Substitutions in a minibinder against ethylmalonyl-CoA/methylmalonyl-CoA epimerase

The starting design is a helical minibinder of 93 residues that rests against ethylmalonyl-CoA/methylmalonyl-CoA epimerase mainly through its first and fourth helices. All structures and binding effects described here are computed, and none has been tested by experiment.

Target sequence: MIGRLNHVAIAVPDLEAAAAQYRNTLGAEVGAPQDEPDHGVTVIFITLPNTKIELLHPLGEGSPIAGFLEKNPAGGIHHICYEVEDILAARDRLKEAGARVLGSGEPKIGAHGKPVLFLHPKDFNGCLVELEQV

Starting design: GLSYKEAANAIDSFVAQVYYMGLSPEEAAENLKKVLEKKYNKLFEKYKNKYVKKAEKEAKEKGLNSGQYNSLLFTYLKIAGKEFLKIYKKENQ

Folding the sequences together gives this model.
């Protein structure tokens, strides 16, 4: 069902400081900050040979990750995104297996312009799982 | 109708949508409405609205910022879910 690891999203309290740790301590290739006001976040991409890290920080009032950071003030992994070839088939298989699909239960267009689904973290050991159509 | 286990799972999903995906309680409730029977949607709306009002009042009194409010809201919505599920369990067991 799942293919490549598309990204790991990490919510961080200080975007510049988090980016500096990846750049200076880990020697990673760190992108420029990109504001996504329609999604209430500023993102920094860290490009790896086989996936990417998304550093997320709240942008504007009512950011969808502000509550997460309040509960996790040092930051933390917010979600992990896997690619799927057929997101409708994936949805049907996951529902049949008893996994909980969040939202309407139907794919929606995500921040990357692709159909996505989110799966309940209780079904994956506390990890919020995103599936993204290739 | 849903079993108690299925209803509890649906409430957990409602809370997860607010906490992890940043949906408003109203947006998350629209998704819940698709899986619960009409009378139980009305019942859950009552508990949801009660605890959203409590969260709003406490946030105003304490001068909470948006992140603090969202954290408080998450806590109150878990309580709303627990109270709803107590009634659901009695009526469906």
């Amino acid at each position: 069902m799942i293919g490549r690891l598309n990204h790991v999203a990490i919510a961080v309290p200080d975007l510049e400081a988090a980016a500096a740790q990846y750049r200076n301590t880990l020697g990673a290739e760190v992108g420029a900050p990109q504001d996504e006001p329609d999604h209430g976040v500023t993102v920094i991409f860290i490009t790896l040979p086989n996936t990417k890290i998304e550093l997320l920080h709240p942008l504007g009032e009512g950011s969808p990750i502000a509550g997460f950071l309040e509960k996790n003030p040092a930051g933390g992994i917010h979600h992990i995104c896997y690619e799927v070839e057929d997101i409708l088939a994936a949805r049907d298989r996951l529902k049949e297996a008893g996994a909980r699909v969040l939202g309407s239960g139907e794919p929606k267009i995500g921040a990357h312009g692709k159909p996505v689904l989110f799966l309940h973290p209780k079904d994956f050991n506390g990890c919020l799982v995103e599936l993204e159509q290739v | 109708g849903l079993s108690y286990k299925e209803a509890a799972n649906a409430i957990d999903s409602f809370v997860a949508q607010v906490y992890y995906m940043g949906l408003s309680p109203e947006e998350a409730a629209e998704n819940l409405k698709k899986v619960l029977e009409k009378k139980y949607n009305k019942l859950f709306e009552k508990y949801k609205n009660k605890y959203v009002k409590k969260a709003e009042k406490e946030a105003k009194e304490k001068g909470l910022n948006s992140g603090q409010y969202n954290s408080l809201l998450f806590t109150y919505l878990k309580i709303a879910g627990k109270e709803f599920l107590k009634i659901y369990k009695k009526e469906n067991q």

On binder helix 1, Asn9 hydrogen-bonds to target Arg100, and Asp12 forms salt bridges with target Arg100 and Lys122. Binder Ala16, Gln17 and Met21 gather around target Leu102, while binder Tyr19 and Tyr20 meet target Phe68. Helix 2 reaches the target loop at Gly103 and Ser104, and helix 4 lies along target Glu70 and Lys71. Each round is compared with the template, the best design up to that point.

Round 1 makes the substitution Gln17Glu on helix 1, where glutamine rests against target Leu102 and Gly103. The variant is predicted to bind better and becomes the template. Glutamate keeps both contacts and adds a hydrogen bond to the target Gly103 backbone, while binder Lys34 gains one to the target Ser104 backbone. A carboxylate is a good acceptor for a backbone amide, so it may secure this loop without adding bulk.

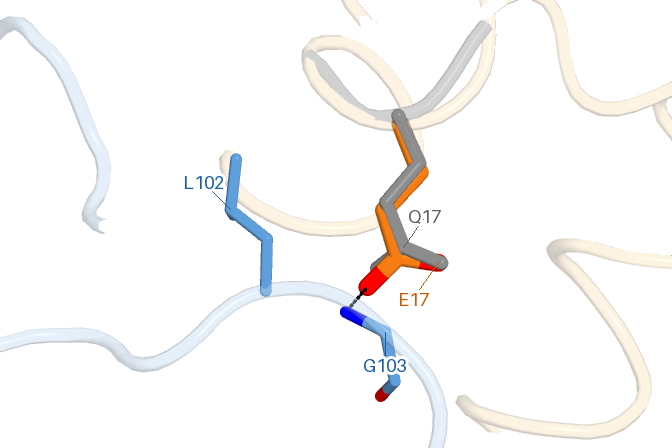
Gln17Glu beside target Leu102 and Gly103, with the old side chain in gray, the new one in orange and target residues in blue. Dashes in these pictures mark polar contacts in a single prediction; the text follows the consensus of the predictions, so the two can differ.

Round 2 tries Glu17Leu + Phe74Met. The glutamate holds the target Gly103 backbone, and the phenylalanine, on helix 4, lies against target Lys71. Were the binder to take on both, the expected result would be weaker binding, so the template stays. Met74 still meets target Lys71, but Leu17 touches the loop without hydrogen-bonding, and binder Lys34 loses its bond to target Ser104. The lost polar contacts are a plausible cause, though neither substitution is tested alone.

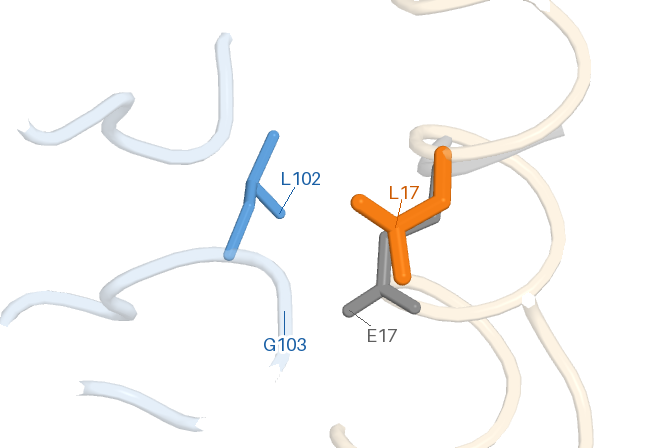
Glu17Leu with target Leu102 and Gly103.

Round 3 tries Met21Ile + Phe74Asn. The helix 1 methionine contacts target Leu102 and Phe118, and the phenylalanine contacts target Lys71. The pair is expected to strengthen the complex and is carried forward. Ile21 additionally reaches target Leu128, and Asn74 stays against target Lys71, although binder Thr75 loses its hydrogen bond to that lysine. Either a closer hydrophobic fit or a more polar neighbor for the lysine could be responsible.

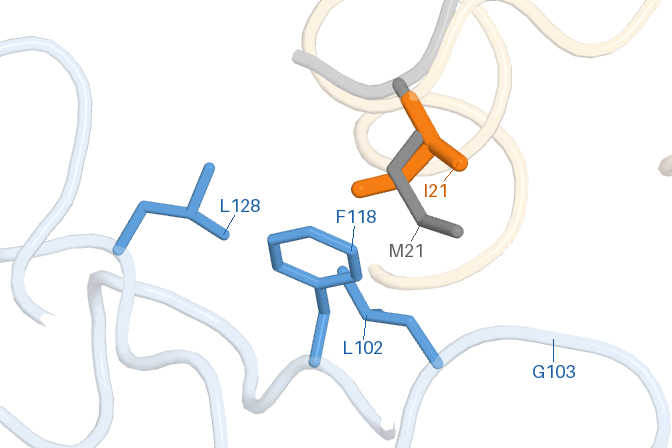
Met21Ile among target Leu102, Gly103, Phe118 and Leu128.

Round 4 makes Gly67Ser on binder helix 4, where the glycine only grazes target Ala66, Gly67 and Glu70. Predicted binding deteriorates sharply, and the glycine is retained. Serine touches target Ala66 and hydrogen-bonds to its backbone, so the contacts alone do not explain the loss. Possibly the helix approaches the target too closely here to accommodate a side chain.

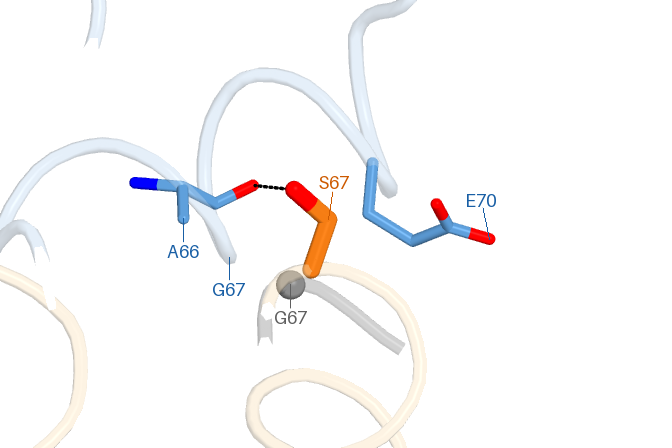
Binder Gly67Ser facing target Ala66, Gly67 and Glu70.

Round 5 makes Ile21Leu, replacing a side chain that sits among target Leu102, Phe118 and Leu128. The variant is modeled as binding better and becomes the template. Leucine keeps the first two contacts and gives up the third, while binder Asp12 gains contact with target His120. Leucine generally suits a helix better than β-branched isoleucine, which may matter more than touching an extra residue.

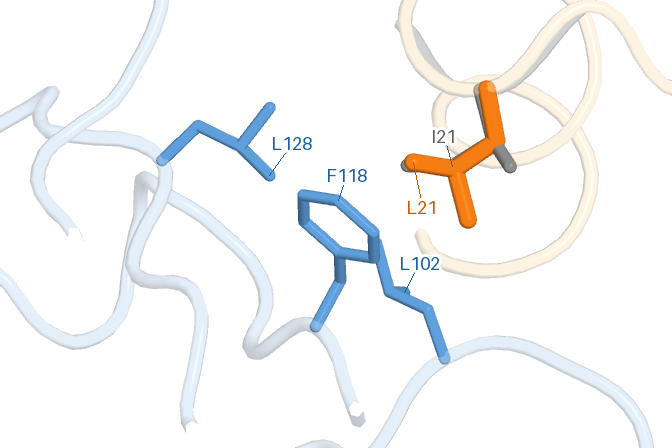
Ile21Leu with target Leu102, Phe118 and Leu128.

Round 6 makes Asn31Glu on helix 2, where asparagine leans on target Gly103. Adopting it would be expected to reduce binding, and it is set aside. Glutamate extends the contact to target Ser104, but binder Lys34 loses its hydrogen bond to that residue's backbone. The new carboxylate, about a helical turn from the lysine, may draw it away from the target.

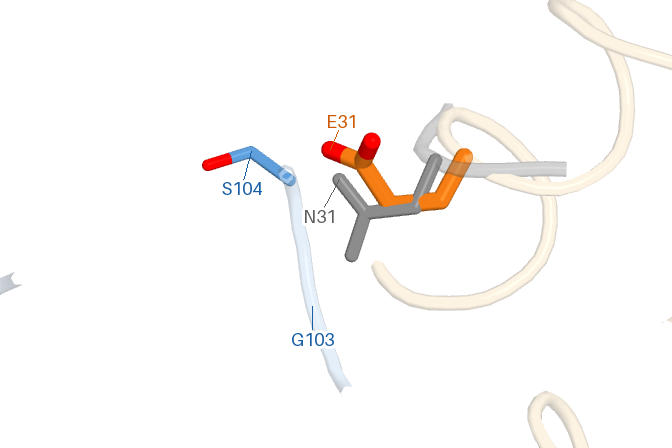
Asn31Glu next to target Gly103 and Ser104.

Round 7 combines Ser66Arg + Gln68His on helix 4. The serine lightly brushes target Glu61, Gly62 and Ala66, and the glutamine rests on target Glu70. The pair is predicted to weaken the complex and is not kept. Arg66 hydrogen-bonds to the target Glu61 backbone and His68 to target Glu70, while binder Ser71 loses a hydrogen bond to target Lys71. The new bonds may not repay the cost of ordering and desolvating these side chains.

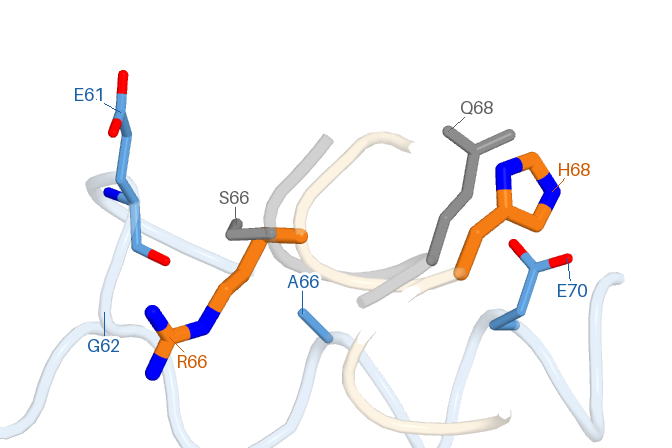
Ser66Arg + Gln68His with target Glu61, Gly62, Ala66 and Glu70.

Round 8 makes Ser13Gln on helix 1, where serine has only marginal contact with target Arg100, Leu102 and His120. Computed binding falls steeply, so serine stays. Glutamine reaches target Leu102 and hydrogen-bonds to the Val101 backbone, but binder Tyr20 parts from target Phe68, and binder Asn31 from target Gly103. The longer side chain probably shifts the binder out of position.

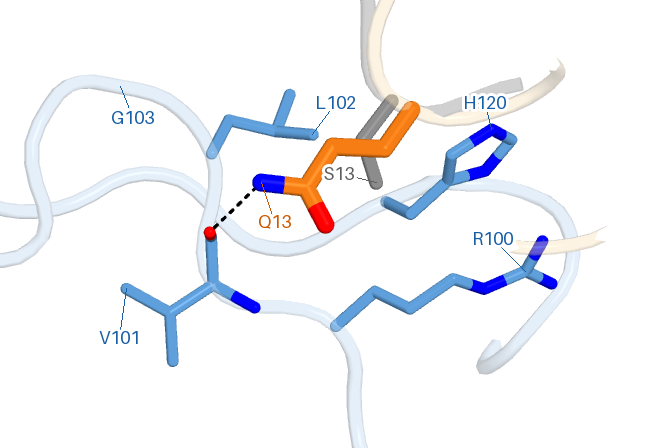
Ser13Gln near target Arg100, Val101, Leu102 and His120.

Round 9 tries Asn74Tyr + Ile79Ala on helix 4. The asparagine touches target Lys71, whereas the isoleucine has no persistent target partner. The variant is predicted to bind about equally well, and the template is unchanged. Tyr74 also lies against the lysine, and Ala79 remains out of contact. Both positions appear tolerant, unless their effects cancel.

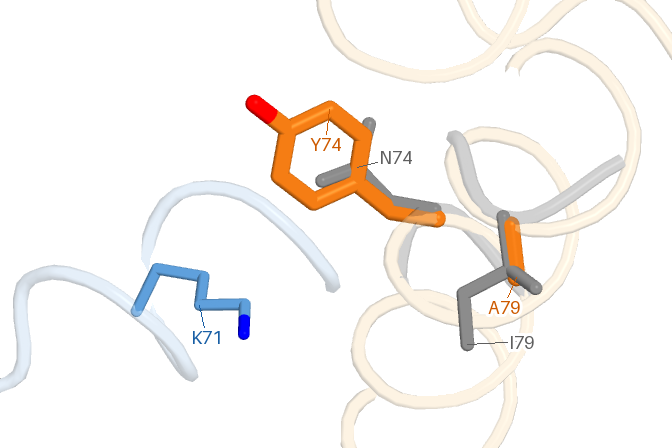
Asn74Tyr + Ile79Ala with target Lys71.

Round 10 tries Ser13Lys + Ser66Tyr. Both serines make only glancing contacts, the first around target Leu102 and the second around target Gly62 and Ala66. With this pair the binder would be expected to lose affinity, so neither is kept. Tyr66 settles on target Gly62 and Ala66, while Lys13 touches target Leu102 and bonds to the Val101 backbone. The resemblance to Gln13 suggests crowding at position 13, although the tyrosine's share is unknown.

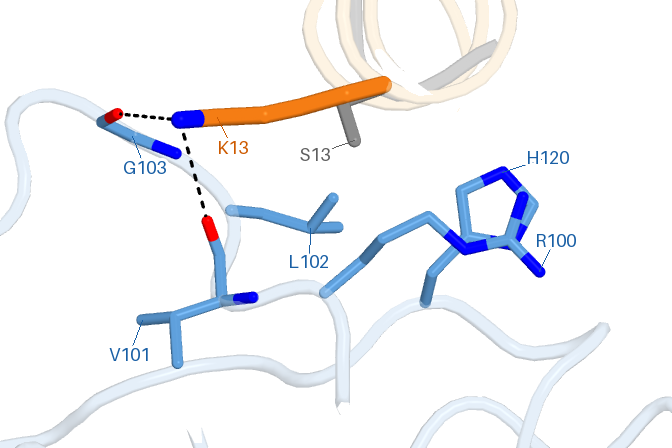
Ser13Lys near target Arg100, Val101, Leu102 and His120.

Round 11 makes Tyr20Thr on helix 1, replacing a ring that lies among target Phe68, Pro121 and Leu128. The substitution is expected to weaken the complex greatly and is dropped. Threonine reaches only target Leu128. Binder Tyr19 also loses its packing against target Phe68, as does binder Asp12 against target His120, and binder Lys78 comes near the like charge of target Lys71. The ring seems both to fill a hydrophobic patch and to position its neighbors.

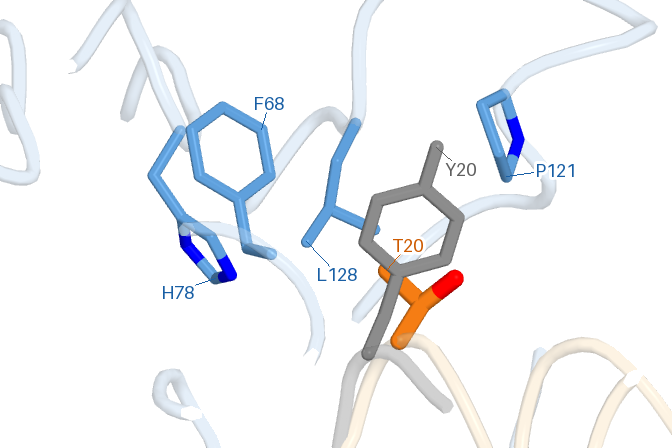
Tyr20Thr with target Phe68, His78, Pro121 and Leu128.

Round 12 combines Asn70Gln + Thr75Asp on helix 4. The asparagine scarcely reaches target Gly67, and in this template the threonine hydrogen-bonds to target Lys71. Predicted binding improves, and both substitutions enter the template. Gln70 lies against target Ala66 and Gly67 and bonds to the backbones of target Ser63 and Gly67. Asp75 forms a salt bridge with target Lys71, and binder Ser66 gains a bond to the target Gly62 backbone. Longer reach and complementary charge may both help, but their contributions are not separated.

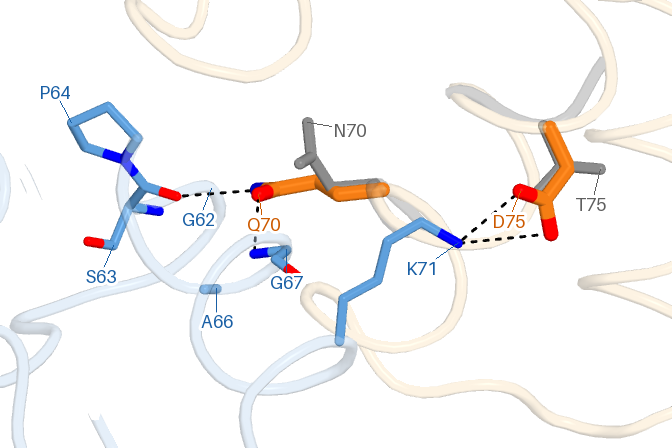
Asn70Gln + Thr75Asp with target Gly62, Ser63, Ala66, Gly67 and Lys71.

Round 13 makes Lys34Thr on helix 2, where lysine hydrogen-bonds to the target Ser104 backbone. The variant has about the same modeled affinity, and the template keeps lysine. Threonine makes no lasting contact with the target, so this bond appears dispensable. Its loss is therefore unlikely to explain rounds 2 and 6 by itself.

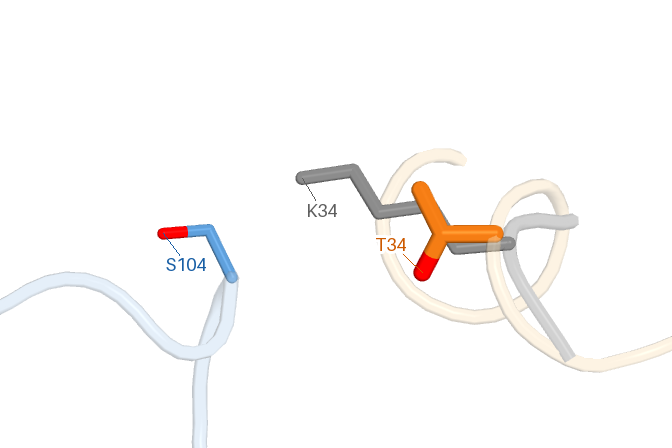
Lys34Thr with target Ser104.

Round 14 makes Gly67Gln at the binder glycine that skims target Ala66, Gly67 and Glu70. Were it adopted, binding would be predicted to decline, so glycine remains. Glutamine presses against target Ala66 and Glu70, and binder Tyr19 gains contacts with target Gly67 and Asn72. However, binder Ser66 and Gln70 lose their bonds to the backbones of target Gly62 and Ser63, respectively, suggesting that the side chain pushes helix 4 off this loop.

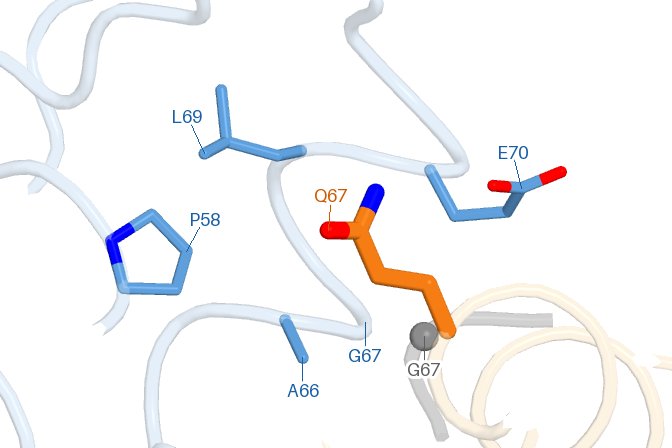
Binder Gly67Gln with target Pro58, Ala66, Gly67, Leu69 and Glu70.

Round 15 pairs Asn31Glu + Gly67Ser, changing the asparagine on target Gly103 and the glycine near target Ala66. The pair is expected to weaken the complex severely and is discarded. Glu31 again touches target Ser104, while Ser67 makes little contact. The bonds to the target Gly62, Ser63 and Ser104 backbones disappear, although others form to target Glu61 and Asn72. Each substitution is unfavorable alone on an earlier template, so both probably contribute.

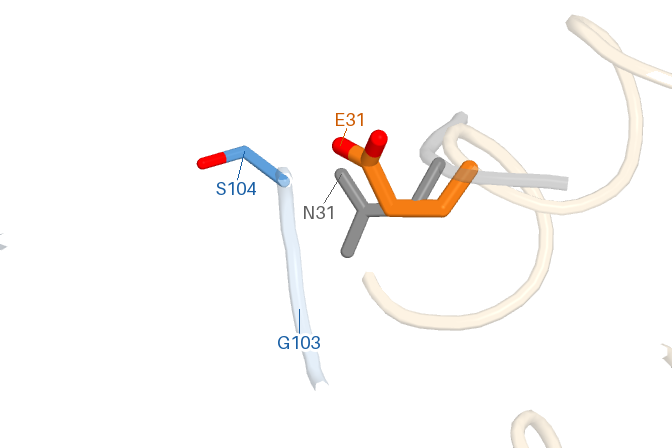
Asn31Glu beside target Gly103 and Ser104.

Round 16 makes Ser71Ala on helix 4, where serine touches target Glu70 and Lys71 and hydrogen-bonds to the latter. Computed binding remains comparable, and the template stays as it is. Alanine preserves the packing without the bond. The hydroxyl may add little because binder Asp75 already pairs with that lysine.

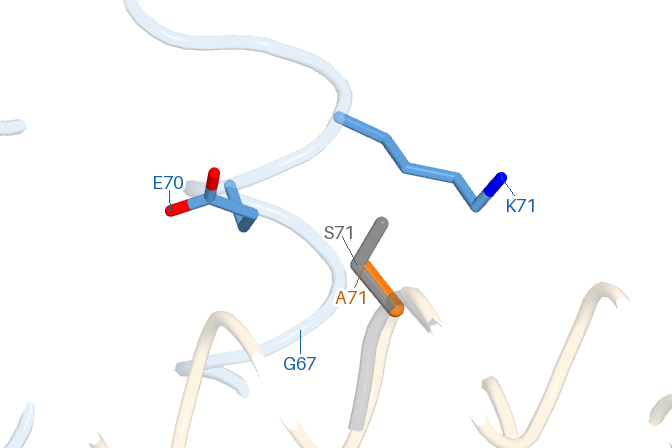
Ser71Ala with target Gly67, Glu70 and Lys71.

Round 17 tests Gly67Ser alone on the current template, whose glycine lies just within reach of target Ala66, Gly67 and Glu70. The variant is predicted to bind worse and is not retained. Serine itself hardly engages the target. Binder Tyr19 gains a bond to target Asn72, but binder Gln68 leaves target Glu70, and the bonds to target Gly62 and Ser63 are again lost. Even a small side chain seems to disturb the seating of helix 4.

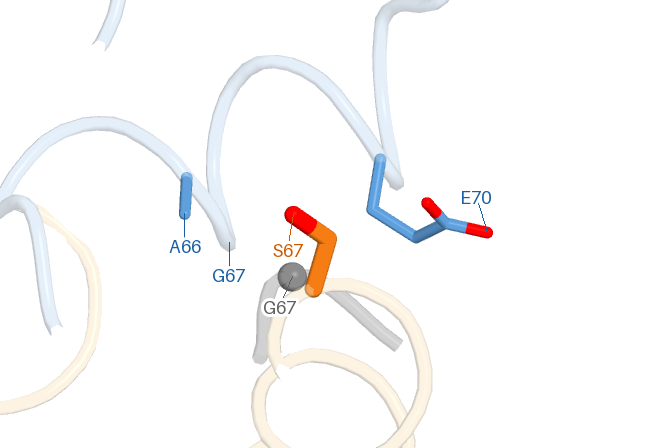
Binder Gly67Ser opposite target Ala66, Gly67 and Glu70.

Round 18 tries Ser13Asn + Glu17Phe. The serine sits loosely by target Arg100, Leu102 and His120, and the glutamate bonds to the target Gly103 backbone. Taking on both would bring a large predicted loss of binding, so the template stands. Asn13 bonds to the target Val101 and Gly103 backbones, Phe17 touches the loop without a hydrogen bond, and binder Leu21 separates from target Leu102. Crowding at position 13 and removal of the carboxylate are both plausible causes.

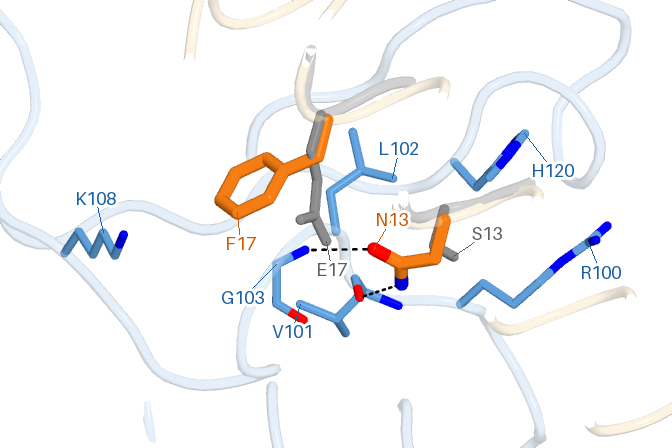
Ser13Asn + Glu17Phe with target Arg100, Val101, Leu102, Gly103 and His120.

Round 19 tries Tyr20Ile + Gly67Trp. The tyrosine contacts target Phe68, Pro121 and Leu128 and bonds through its backbone to target His78, while the glycine grazes the target around Ala66. The pair is expected to weaken the complex greatly and is not kept. Ile20 loses target Phe68 and His78. Trp67 spreads over target His57, Pro58, Ala66 and Leu69, but binder Ser66 and Gln70 lose bonds to the target backbone. Earlier rounds suggest that both substitutions carry a cost.

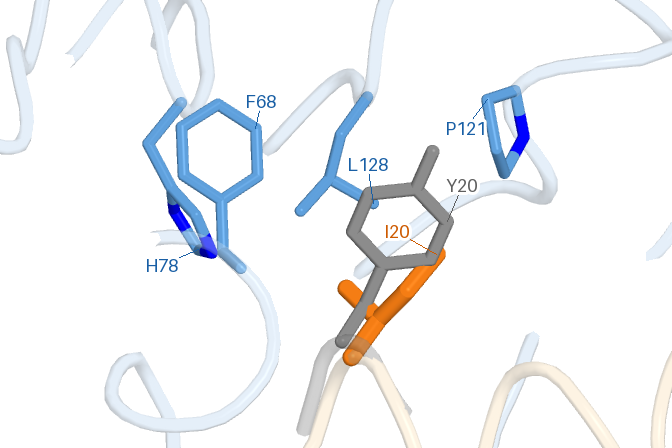
Tyr20Ile with target Phe68, His78, Pro121 and Leu128.

The best design overall is the template from round 12. It differs from the start by Gln17Glu + Met21Leu + Asn70Gln + Phe74Asn + Thr75Asp and is predicted to bind far better, with a confidently modeled interface.

Final design: GLSYKEAANAIDSFVAEVYYLGLSPEEAAENLKKVLEKKYNKLFEKYKNKYVKKAEKEAKEKGLNSGQYQSLLNDYLKIAGKEFLKIYKKENQ

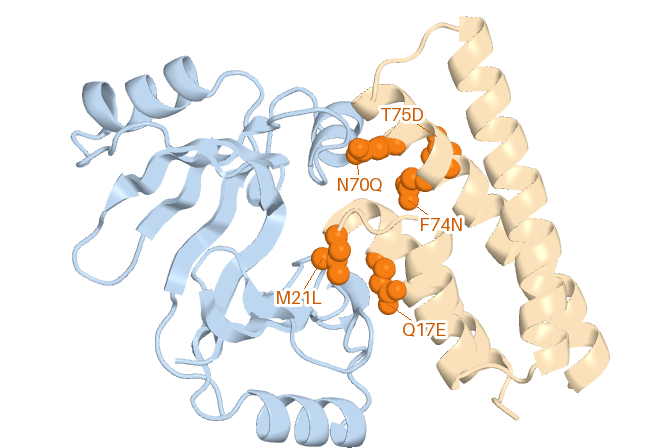
The whole final complex, with the target in pale blue, the binder in pale orange and side chains that differ from the start as orange spheres.

Against this target, the predictions favor a hydrophobic center on binder helix 1: a large aromatic ring at position 20 against target Phe68, Pro121 and Leu128, and leucine at 21 against target Leu102 and Phe118. Binder Asn9, Asp12, Ala16 and Tyr19 support this face, although they are not varied. Around the center, the favored groups are polar, with glutamate at 17 bonding to the target Gly103 backbone. On helix 4, glutamine at 70 and aspartate at 75 are favored as a pair, reaching the target backbone at Ser63 and Gly67 and the charge of target Lys71.

The predictions also favor keeping binder positions 13 and 67 small, as serine and glycine, while positions 34, 71 and probably 74 allow some latitude. They disfavor glutamate at 31, a smaller side chain at 20 and, on evidence from paired substitutions only, hydrophobic residues at 17 or bulky ones at 66. A new hydrogen bond is best judged together with the contacts it displaces, since several variants gain one and are still predicted to bind worse.